Changes to a minibinder against a DUF1877 family protein

Target, a DUF1877 family protein from Streptosporangiales: MGVLVDYFLIDSDQAAERILASGPAGARLPYLDCKGWLDDPDDLAAELSGRDPSEFGRCLPVADDEESSGVDRVPDEVVAALAAVDDSRLREYADDELLADYERERVTGLRDLAREAVSLGQGMYRWTCV

Starting minibinder, 74 residues: NEAPITPEARAEFEALQAKFLAATKDPGVTVEQLKAIKEEMKKFARKHGMAEFYREFVFLHIKGAIRRVRRRRQ

Predicted complex (target, then binder):
């Protein structure tokens, strides 16, 4: 049984707490399904940008039921770094890391979601459920 | 498209796995050393058509080890 991992956009940490029970899908929000193998966002931002990982904060928990589910906020500096990544770098990273097509789509999707977050002035959040 | 695992490929993998395990037990291990093992595993995976296995091993083990080394207490 794999761990569910969904990335989504909302306006505030307070709204994230309402997502906890059933994820963004249950709340009928658009989301990016990253079940399984995708990196933590701070590590991915560092790899894609070529910057030192110490420049990026860890995801910050904003809700947790202490059983199976949690919601983290992706730090704004991580979102900004992901949003800045161009298609050439995404292709290079995917080739270098031997990503399958669906994994390439997920990394590209995360970059696109980060761009949308910046454009809309929203936060990016991650829902996990075991 | 993954090729069948040969005895030679299995032995090569087991050697790399042992090298990684030894590195994780070494309190002096560096990020550079762990990245070198990651590159060896990548080369192994390309040689034997085992990209999916490489990604699983990287996500489950190597990246976590690198993160722990980078985040040691000041």
């Amino acid at each position: 049984m794999g761990v569910l991992v969904d990335y989504f956009l909302i306006d505030s940490d307070q709204a994230a707490e309402r997502i906890l029970a059933s994820g963004p899908a249950g709340a009928r929000l658009p989301y990016l399904d990253c079940k399984g193998w995708l990196d933590d966002p701070d590590d991915l931002a560092a790899e894609l940008s070529g910057r030192d990982p110490s420049e990026f904060g860890r995801c910050l928990p904003v809700a947790d039921d202490e059983e199976s589910s949690g919601v983290d906020r992706v730090p704004d500096e991580v979102v900004a770094a992901l949003a800045a990544v161009d298609d050439s770098r995404l292709r290079e990273y995917a080739d270098d890391e031997l990503l399958a097509d669906y994994e390439r789509e997920r990394v590209t999707g995360l970059r696109d979601l980060a761009r949308e977050a910046v454009s809309l002035g929203q936060g990016m959040y991650r829902w996990t459920c075991v | 498209n993954e090729a069948p695992i040969t005895p030679e490929a299995r032995a090569e993998f087991e050697a790399l796995q042992a090298k990684f395990l030894a590195a994780t037990k070494d309190p002096g291990v560096t990020v550079e050393q762990l990245k070198a093992i990651k590159e060896e595993m990548k080369k192994f995976a390309r040689k034997h058509g085992m990209a999916e296995f490489y990604r699983e091993f990287v996500f489950l083990h190597i990246k976590g080890a690198i993160r722990r080394v980078r985040r040691r207490r000041q």

The site was largely acidic. Binder helix 2 and the start of helix 3 met the target stretch from Asp96 to Glu103, gathering around its hydrophobic Leu98. The rest of helix 3 ran past target Asp39, Asp40 and Asp43 toward Pro53 and Arg58. All structures and binding effects were computed, not measured, and could be mistaken. Each candidate was made from the best binder so far, called the parent sequence.

The first candidate was Tyr54Trp/Leu60Trp, in helix 3. Binder Tyr54 hydrogen-bonded to target Glu97 and lay against Leu98, while binder Leu60 had no stable contact. The predicted effect on binding was strongly unfavorable. No reliable bound arrangement emerged. A lost hydrogen bond or the bulk of two indoles could have been responsible, but the changes were not separated.

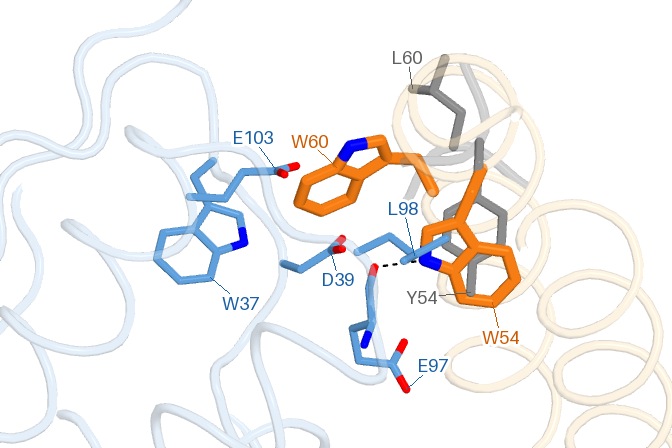
Tyr54Trp/Leu60Trp, with old side chains gray, new ones orange, and target Trp37, Asp39, Glu97, Leu98 and Glu103 blue. The close-ups each come from a single predicted structure, whose polar contacts are dashed; the text follows the consensus of the predictions, so the two can differ.

Ala45Ile/Glu56Leu replaced a helix 2 alanine that grazed target Leu98 and a helix 3 glutamate with no regular target partner. The pair likely made a much looser binder, as modelled. It could not be placed on the target with confidence. A branched isoleucine may have crowded target Leu98, though the loss of the glutamate could also have mattered.

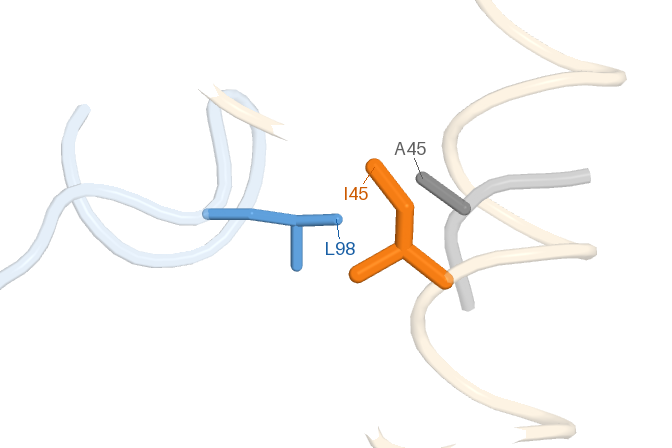
Ala45Ile beside target Leu98.

Lys42Asn altered a helix 2 lysine that formed a salt bridge with target Asp96, hydrogen-bonded to its backbone and rested on target Leu98. This change was expected to weaken the complex greatly. The binding geometry became uncertain. Short, neutral asparagine probably could supply neither the charge for the aspartate nor the hydrocarbon stem that covered the leucine.

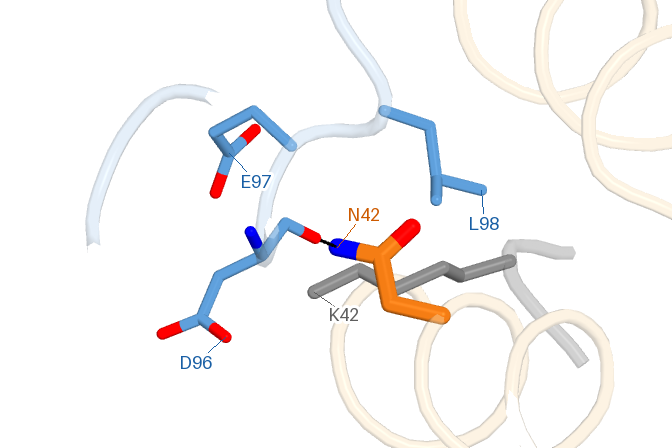
Lys42Asn with target Asp96, Glu97 and Leu98.

Phe59Asn/Arg67Lys lay along helix 3, where Phe59 packed against target Leu38 and Asp39, and Arg67 paired with target Asp40 and Asp43. It amounted to a large upgrade in predicted binding and became the parent sequence. Asn59 hydrogen-bonded to target Glu103, and Lys67 kept the bridge to target Asp40. Binder Arg55 moved its hydrogen bond from the backbone of target Leu98 to that of Glu97 and gained a salt bridge there, although binder Glu39 also came near that acid. An amide may have suited this acidic surface better than a phenyl ring, but neither change could be credited alone.

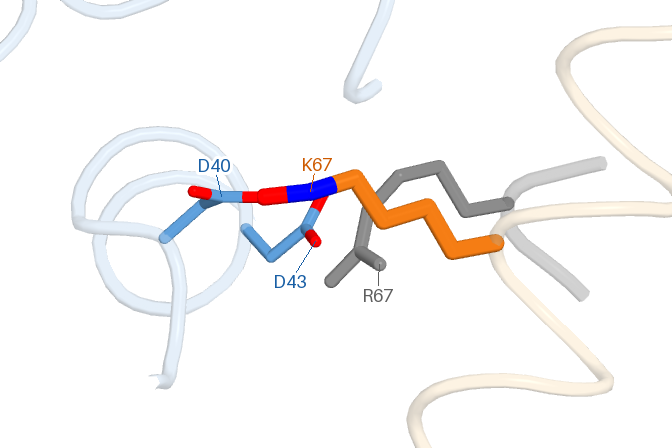
Arg67Lys with target Asp40 and Asp43.

Arg71Glu reversed a charge late in helix 3, where the arginine lay against the similarly charged target Arg58. The computed effect on binding was unfavorable. Glu71 found no lasting partner. Removing the apparent repulsion also removed a packing contact, which may have been worth more.

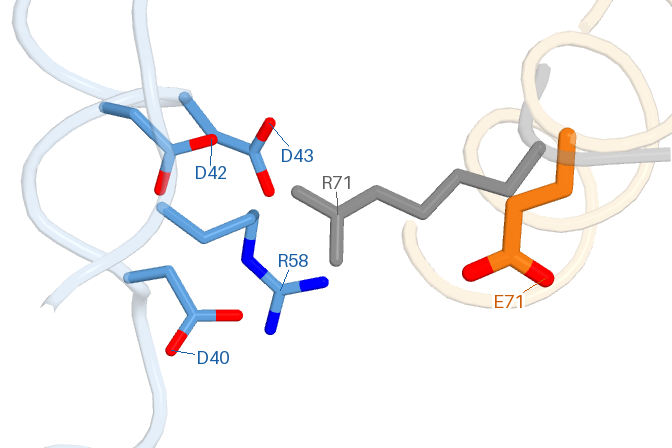
Arg71Glu with target Asp40, Asp42, Asp43 and Arg58.

Arg55Met changed the helix 3 arginine that bridged target Glu97 and Glu103, bonded to the Glu97 backbone and covered target Leu98 and Leu99. The prediction was for a far looser binder. No dependable complex was found. Methionine offered a long nonpolar chain, so the missing charge and hydrogen-bond donors were the likely cause.

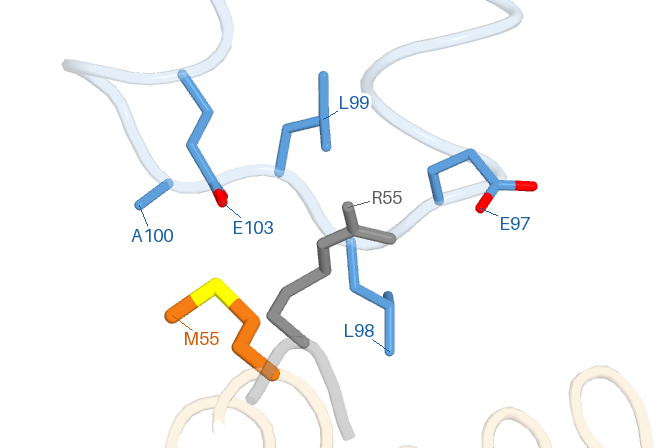
Arg55Met with target Glu97, Leu98, Leu99, Ala100 and Glu103.

Phe53His/Arg71Glu replaced a helix 3 phenylalanine with no sustained target contact, along with the arginine beside target Arg58. Together they were expected to weaken the complex. Glu71 did form a salt bridge with target Arg58 this time. However, binder Arg55 lost its bonds to target Glu97 and returned to the Leu98 backbone and Ala100, a trade that may have outweighed the new bridge.

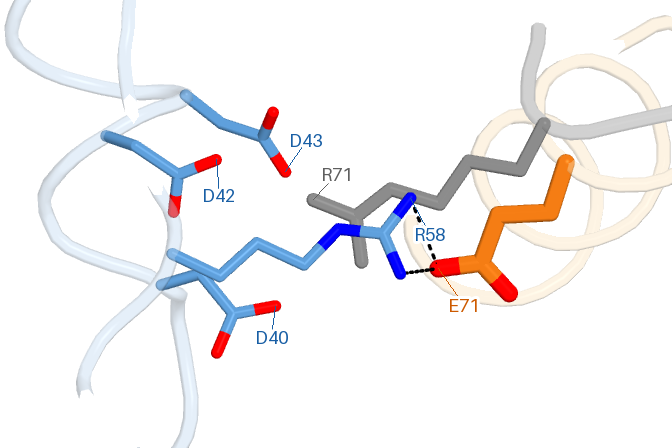
Arg71Glu near target Asp40, Asp42, Asp43 and Arg58.

Ala65Gly/Val69Ala trimmed two helix 3 residues, neither in steady contact with the target. It came out as a downgrade to modelled binding. The smaller residues made no contacts either, but binder Arg55 again left target Glu97, and binder Asn59 lost its bond to target Glu103. A more flexible or less well packed helix could have disturbed both.

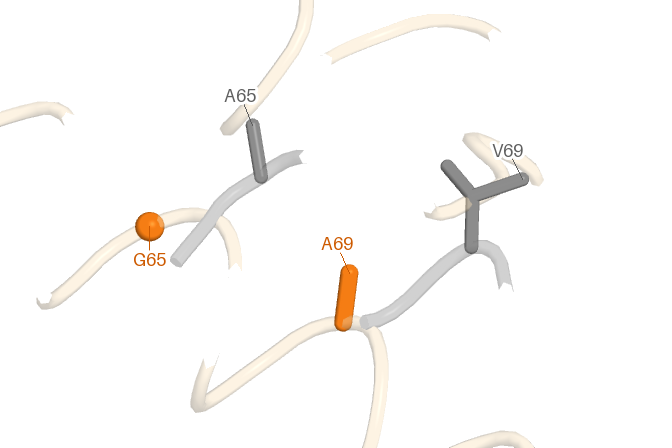
Ala65Gly/Val69Ala, with no target residue close enough to draw.

Lys42Arg/Leu60Val changed the lysine that now bridged both target Asp96 and Glu97, plus a leucine without a consistent target contact. The effect on binding was predicted to be very unfavorable. The binder had no trustworthy placement. Arginine kept the charge, so its broader tip may have fitted poorly, or Val60 may have unsettled helix 3.

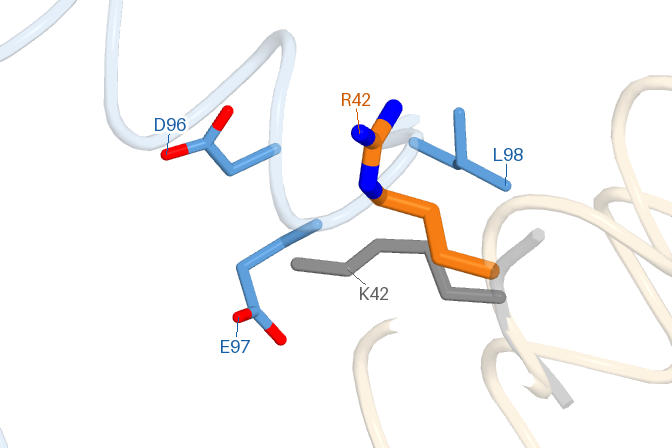
Lys42Arg with target Asp96, Glu97 and Leu98.

Thr24Ala was in helix 1, where the threonine had no persistent contact with the target. It was predicted to give a tighter binder and was carried into the parent sequence. Ala24 made no contact either, so the interface did not explain the gain. Alanine favors helices more than threonine does and may have steadied the fold.

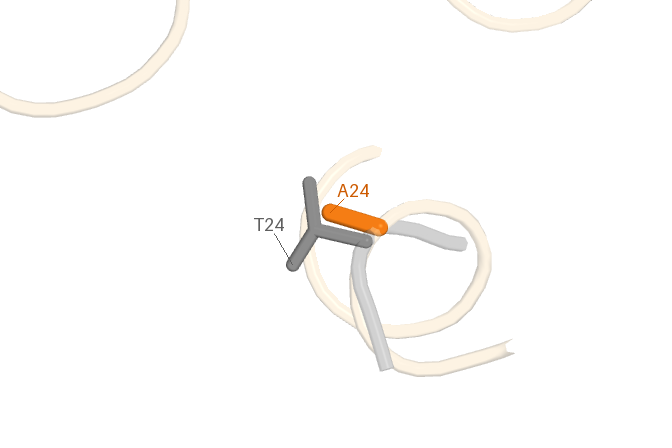
Thr24Ala, with no target residue within drawing range.

Ala51Gly removed a methyl group early in helix 3 that sat against target Leu98. It was expected to leave the strength of the complex about unchanged, and the parent sequence kept alanine. Gly51 only brushed the leucine, suggesting that this small contact contributed little.

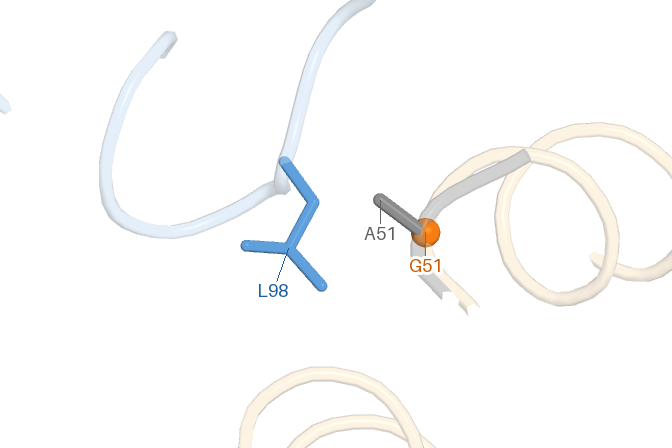
Ala51Gly beside target Leu98.

Met50Gly removed the neighboring side chain, which had no stable target contact. This was a downgrade to predicted binding. Gly50 likewise touched nothing steadily on the target, leaving the loss unexplained by contacts. The methionine may have supported the binder's own packing.

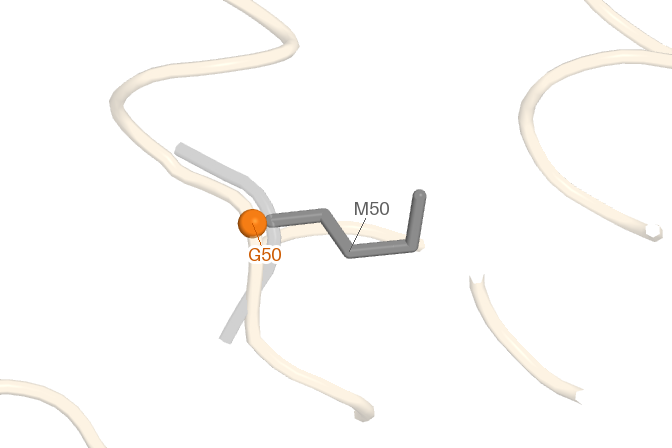
Met50Gly, with no target residue near enough to show.

Lys42Arg/Asn59Tyr changed the lysine engaging target Asp96, Glu97 and Leu98, and the asparagine bonded to target Glu103. The computed effect on binding was strongly unfavorable. No convincing bound structure resulted. Both candidates containing Arg42 had now ended this way, which cast suspicion on it, although the bulky Tyr59 could also have been responsible here.

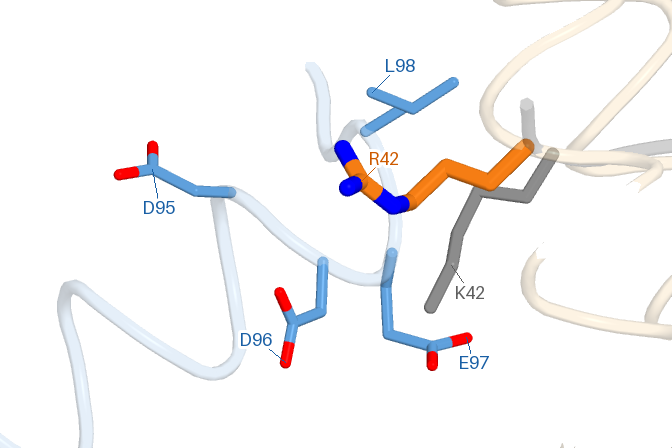
Lys42Arg with target Asp95, Asp96, Glu97 and Leu98.

Glu52Pro/Arg71Glu replaced a glutamate near the start of helix 3 that had no regular target partner, and the arginine lying on target Arg58. The binder was predicted to be neither appreciably tighter nor looser, and the pair was not kept. Pro52 made no steady contact, while Glu71 bridged to target Arg58. Proline is often tolerated in a helix's first turn, but its own effect was not isolated. Once more, the new salt bridge came with no net gain.

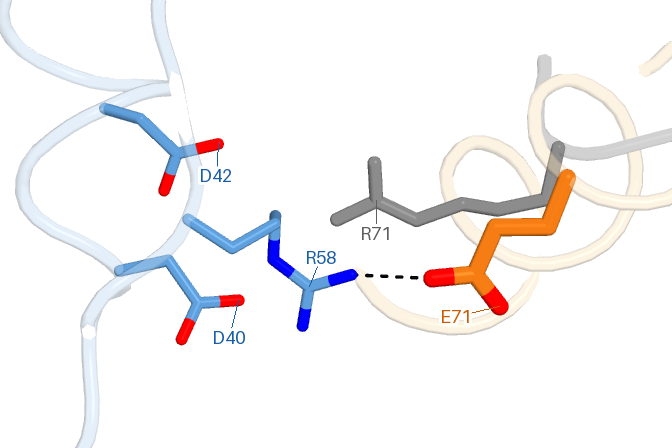
Arg71Glu with target Asp40, Asp42 and Arg58.

Phe53His was then tried alone, at a position still without lasting target contact. It was expected to weaken the complex greatly. His53 gained no partner, but the binder shifted on the target. Binder Arg46 lost its bridge to target Asp96 and its packing against Leu98, and binder Tyr54 lost its bond to target Glu97. The phenylalanine may have braced the helices that presented those side chains, a role less suited to polar histidine.

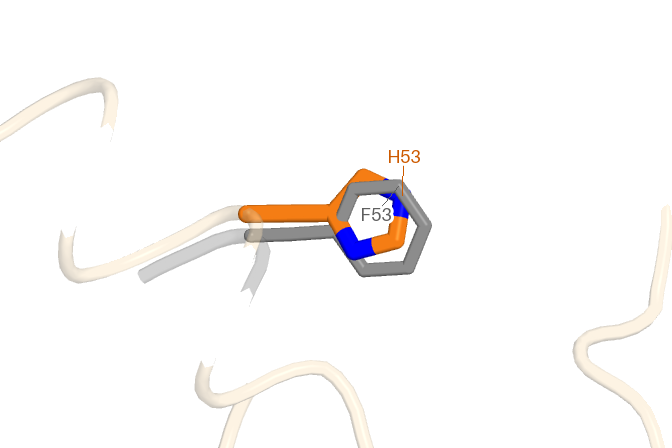
Phe53His, with no target residue close enough to appear.

Lys25Ala/Arg71Glu changed a helix 1 lysine with no stable target contact and the arginine next to target Arg58. It amounted to a large downgrade in computed binding. Neither new residue held a target contact. Binder Tyr54 and Arg55 both lost their bonds to target Glu97, the arginine moving to the Leu98 backbone and Ala100. The drop exceeded that of Arg71Glu alone, hinting at a cost from Lys25Ala, though the parent sequence had changed in between.

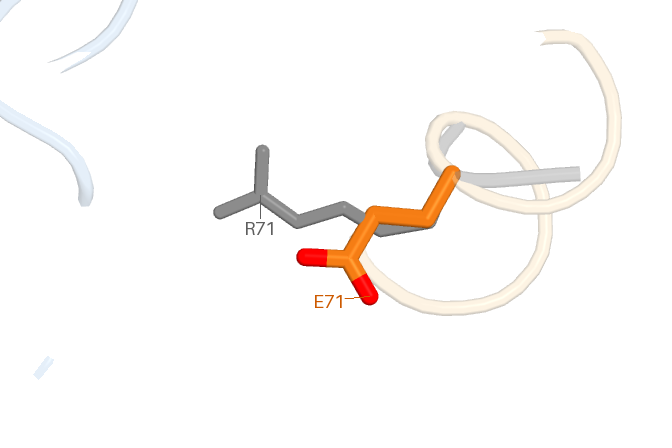
Arg71Glu, with the old binder laid onto the new pose and no target residue close enough to draw.

Ala65Gly by itself removed a helix 3 methyl group that had no steady contact with the target. Its predicted effect on binding was strongly unfavorable. Gly65 made no contact, yet binder Tyr54 and Arg55 again gave up their bonds to target Glu97. Both candidates with glycine here fared worse, consistent with a need for a firm helix.

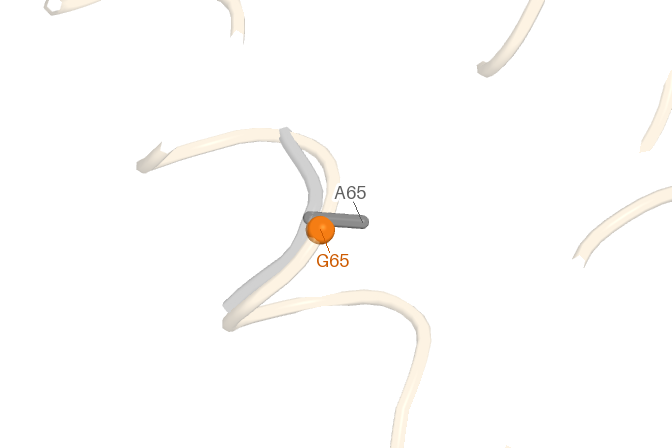
Ala65Gly, with no target residue in drawing range.

Lys25Ala/Glu40Gln neutralized one charge in helix 1 and another in helix 2, neither with a regular target partner. As modelled, it likely made a much looser binder. The new residues formed no lasting target contacts, and the bonds from binder Tyr54 and Arg55 to target Glu97 were lost once more. Both candidates containing Ala25 shared this pattern, so the lysine may have helped the fold or the overall attraction to an acidic target, but it was never changed alone.

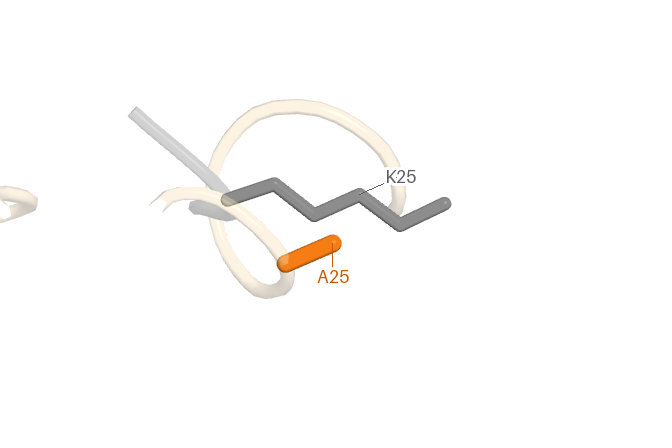
Lys25Ala, with no target residue near enough to be drawn.

The best design overall was Thr24Ala/Phe59Asn/Arg67Lys, which had a confidently modelled interface and was predicted to bind far better than the start.

Final sequence: NEAPITPEARAEFEALQAKFLAAAKDPGVTVEQLKAIKEEMKKFARKHGMAEFYREFVNLHIKGAIKRVRRRRQ

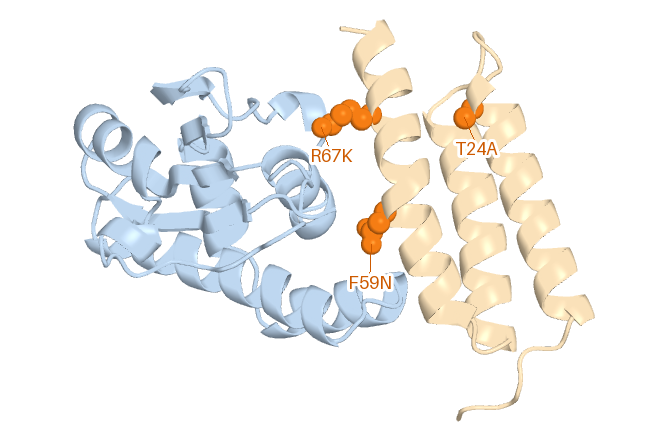
The whole final complex, with the target pale blue, the binder pale orange and the side chains of Thr24Ala/Phe59Asn/Arg67Lys as orange spheres.

The predictions favored a binder that surrounded target Leu98 with hydrocarbon while offering positive charges and hydrogen-bond donors to target Asp96, Glu97 and Glu103. The clearest cases were binder Lys42 and Arg55, whose long, charged side chains did both jobs. Binder Lys38, Arg46 and Tyr54 supported them, and weaker designs often lost bonds to target Glu97. Farther along helix 3, the preferred combination was a small polar Asn59 with Lys67. Binder Lys35, Lys63 and Lys67 paired with target Glu47, Asp39 and Asp40, respectively, while binder Arg70 and Arg71 rested on target Pro53 and Arg58.

The predictions disfavored neutral replacements at binder positions 42 and 55, and paired changes that put larger side chains at 42, 45 or 54, around target Leu98. No candidate with glutamate at binder position 71 improved, even when it formed a salt bridge. Away from the interface, they favored Ala24 and keeping Met50, Phe53, Ala65 and probably Lys25, perhaps because a well-supported fold held the contacting side chains in place.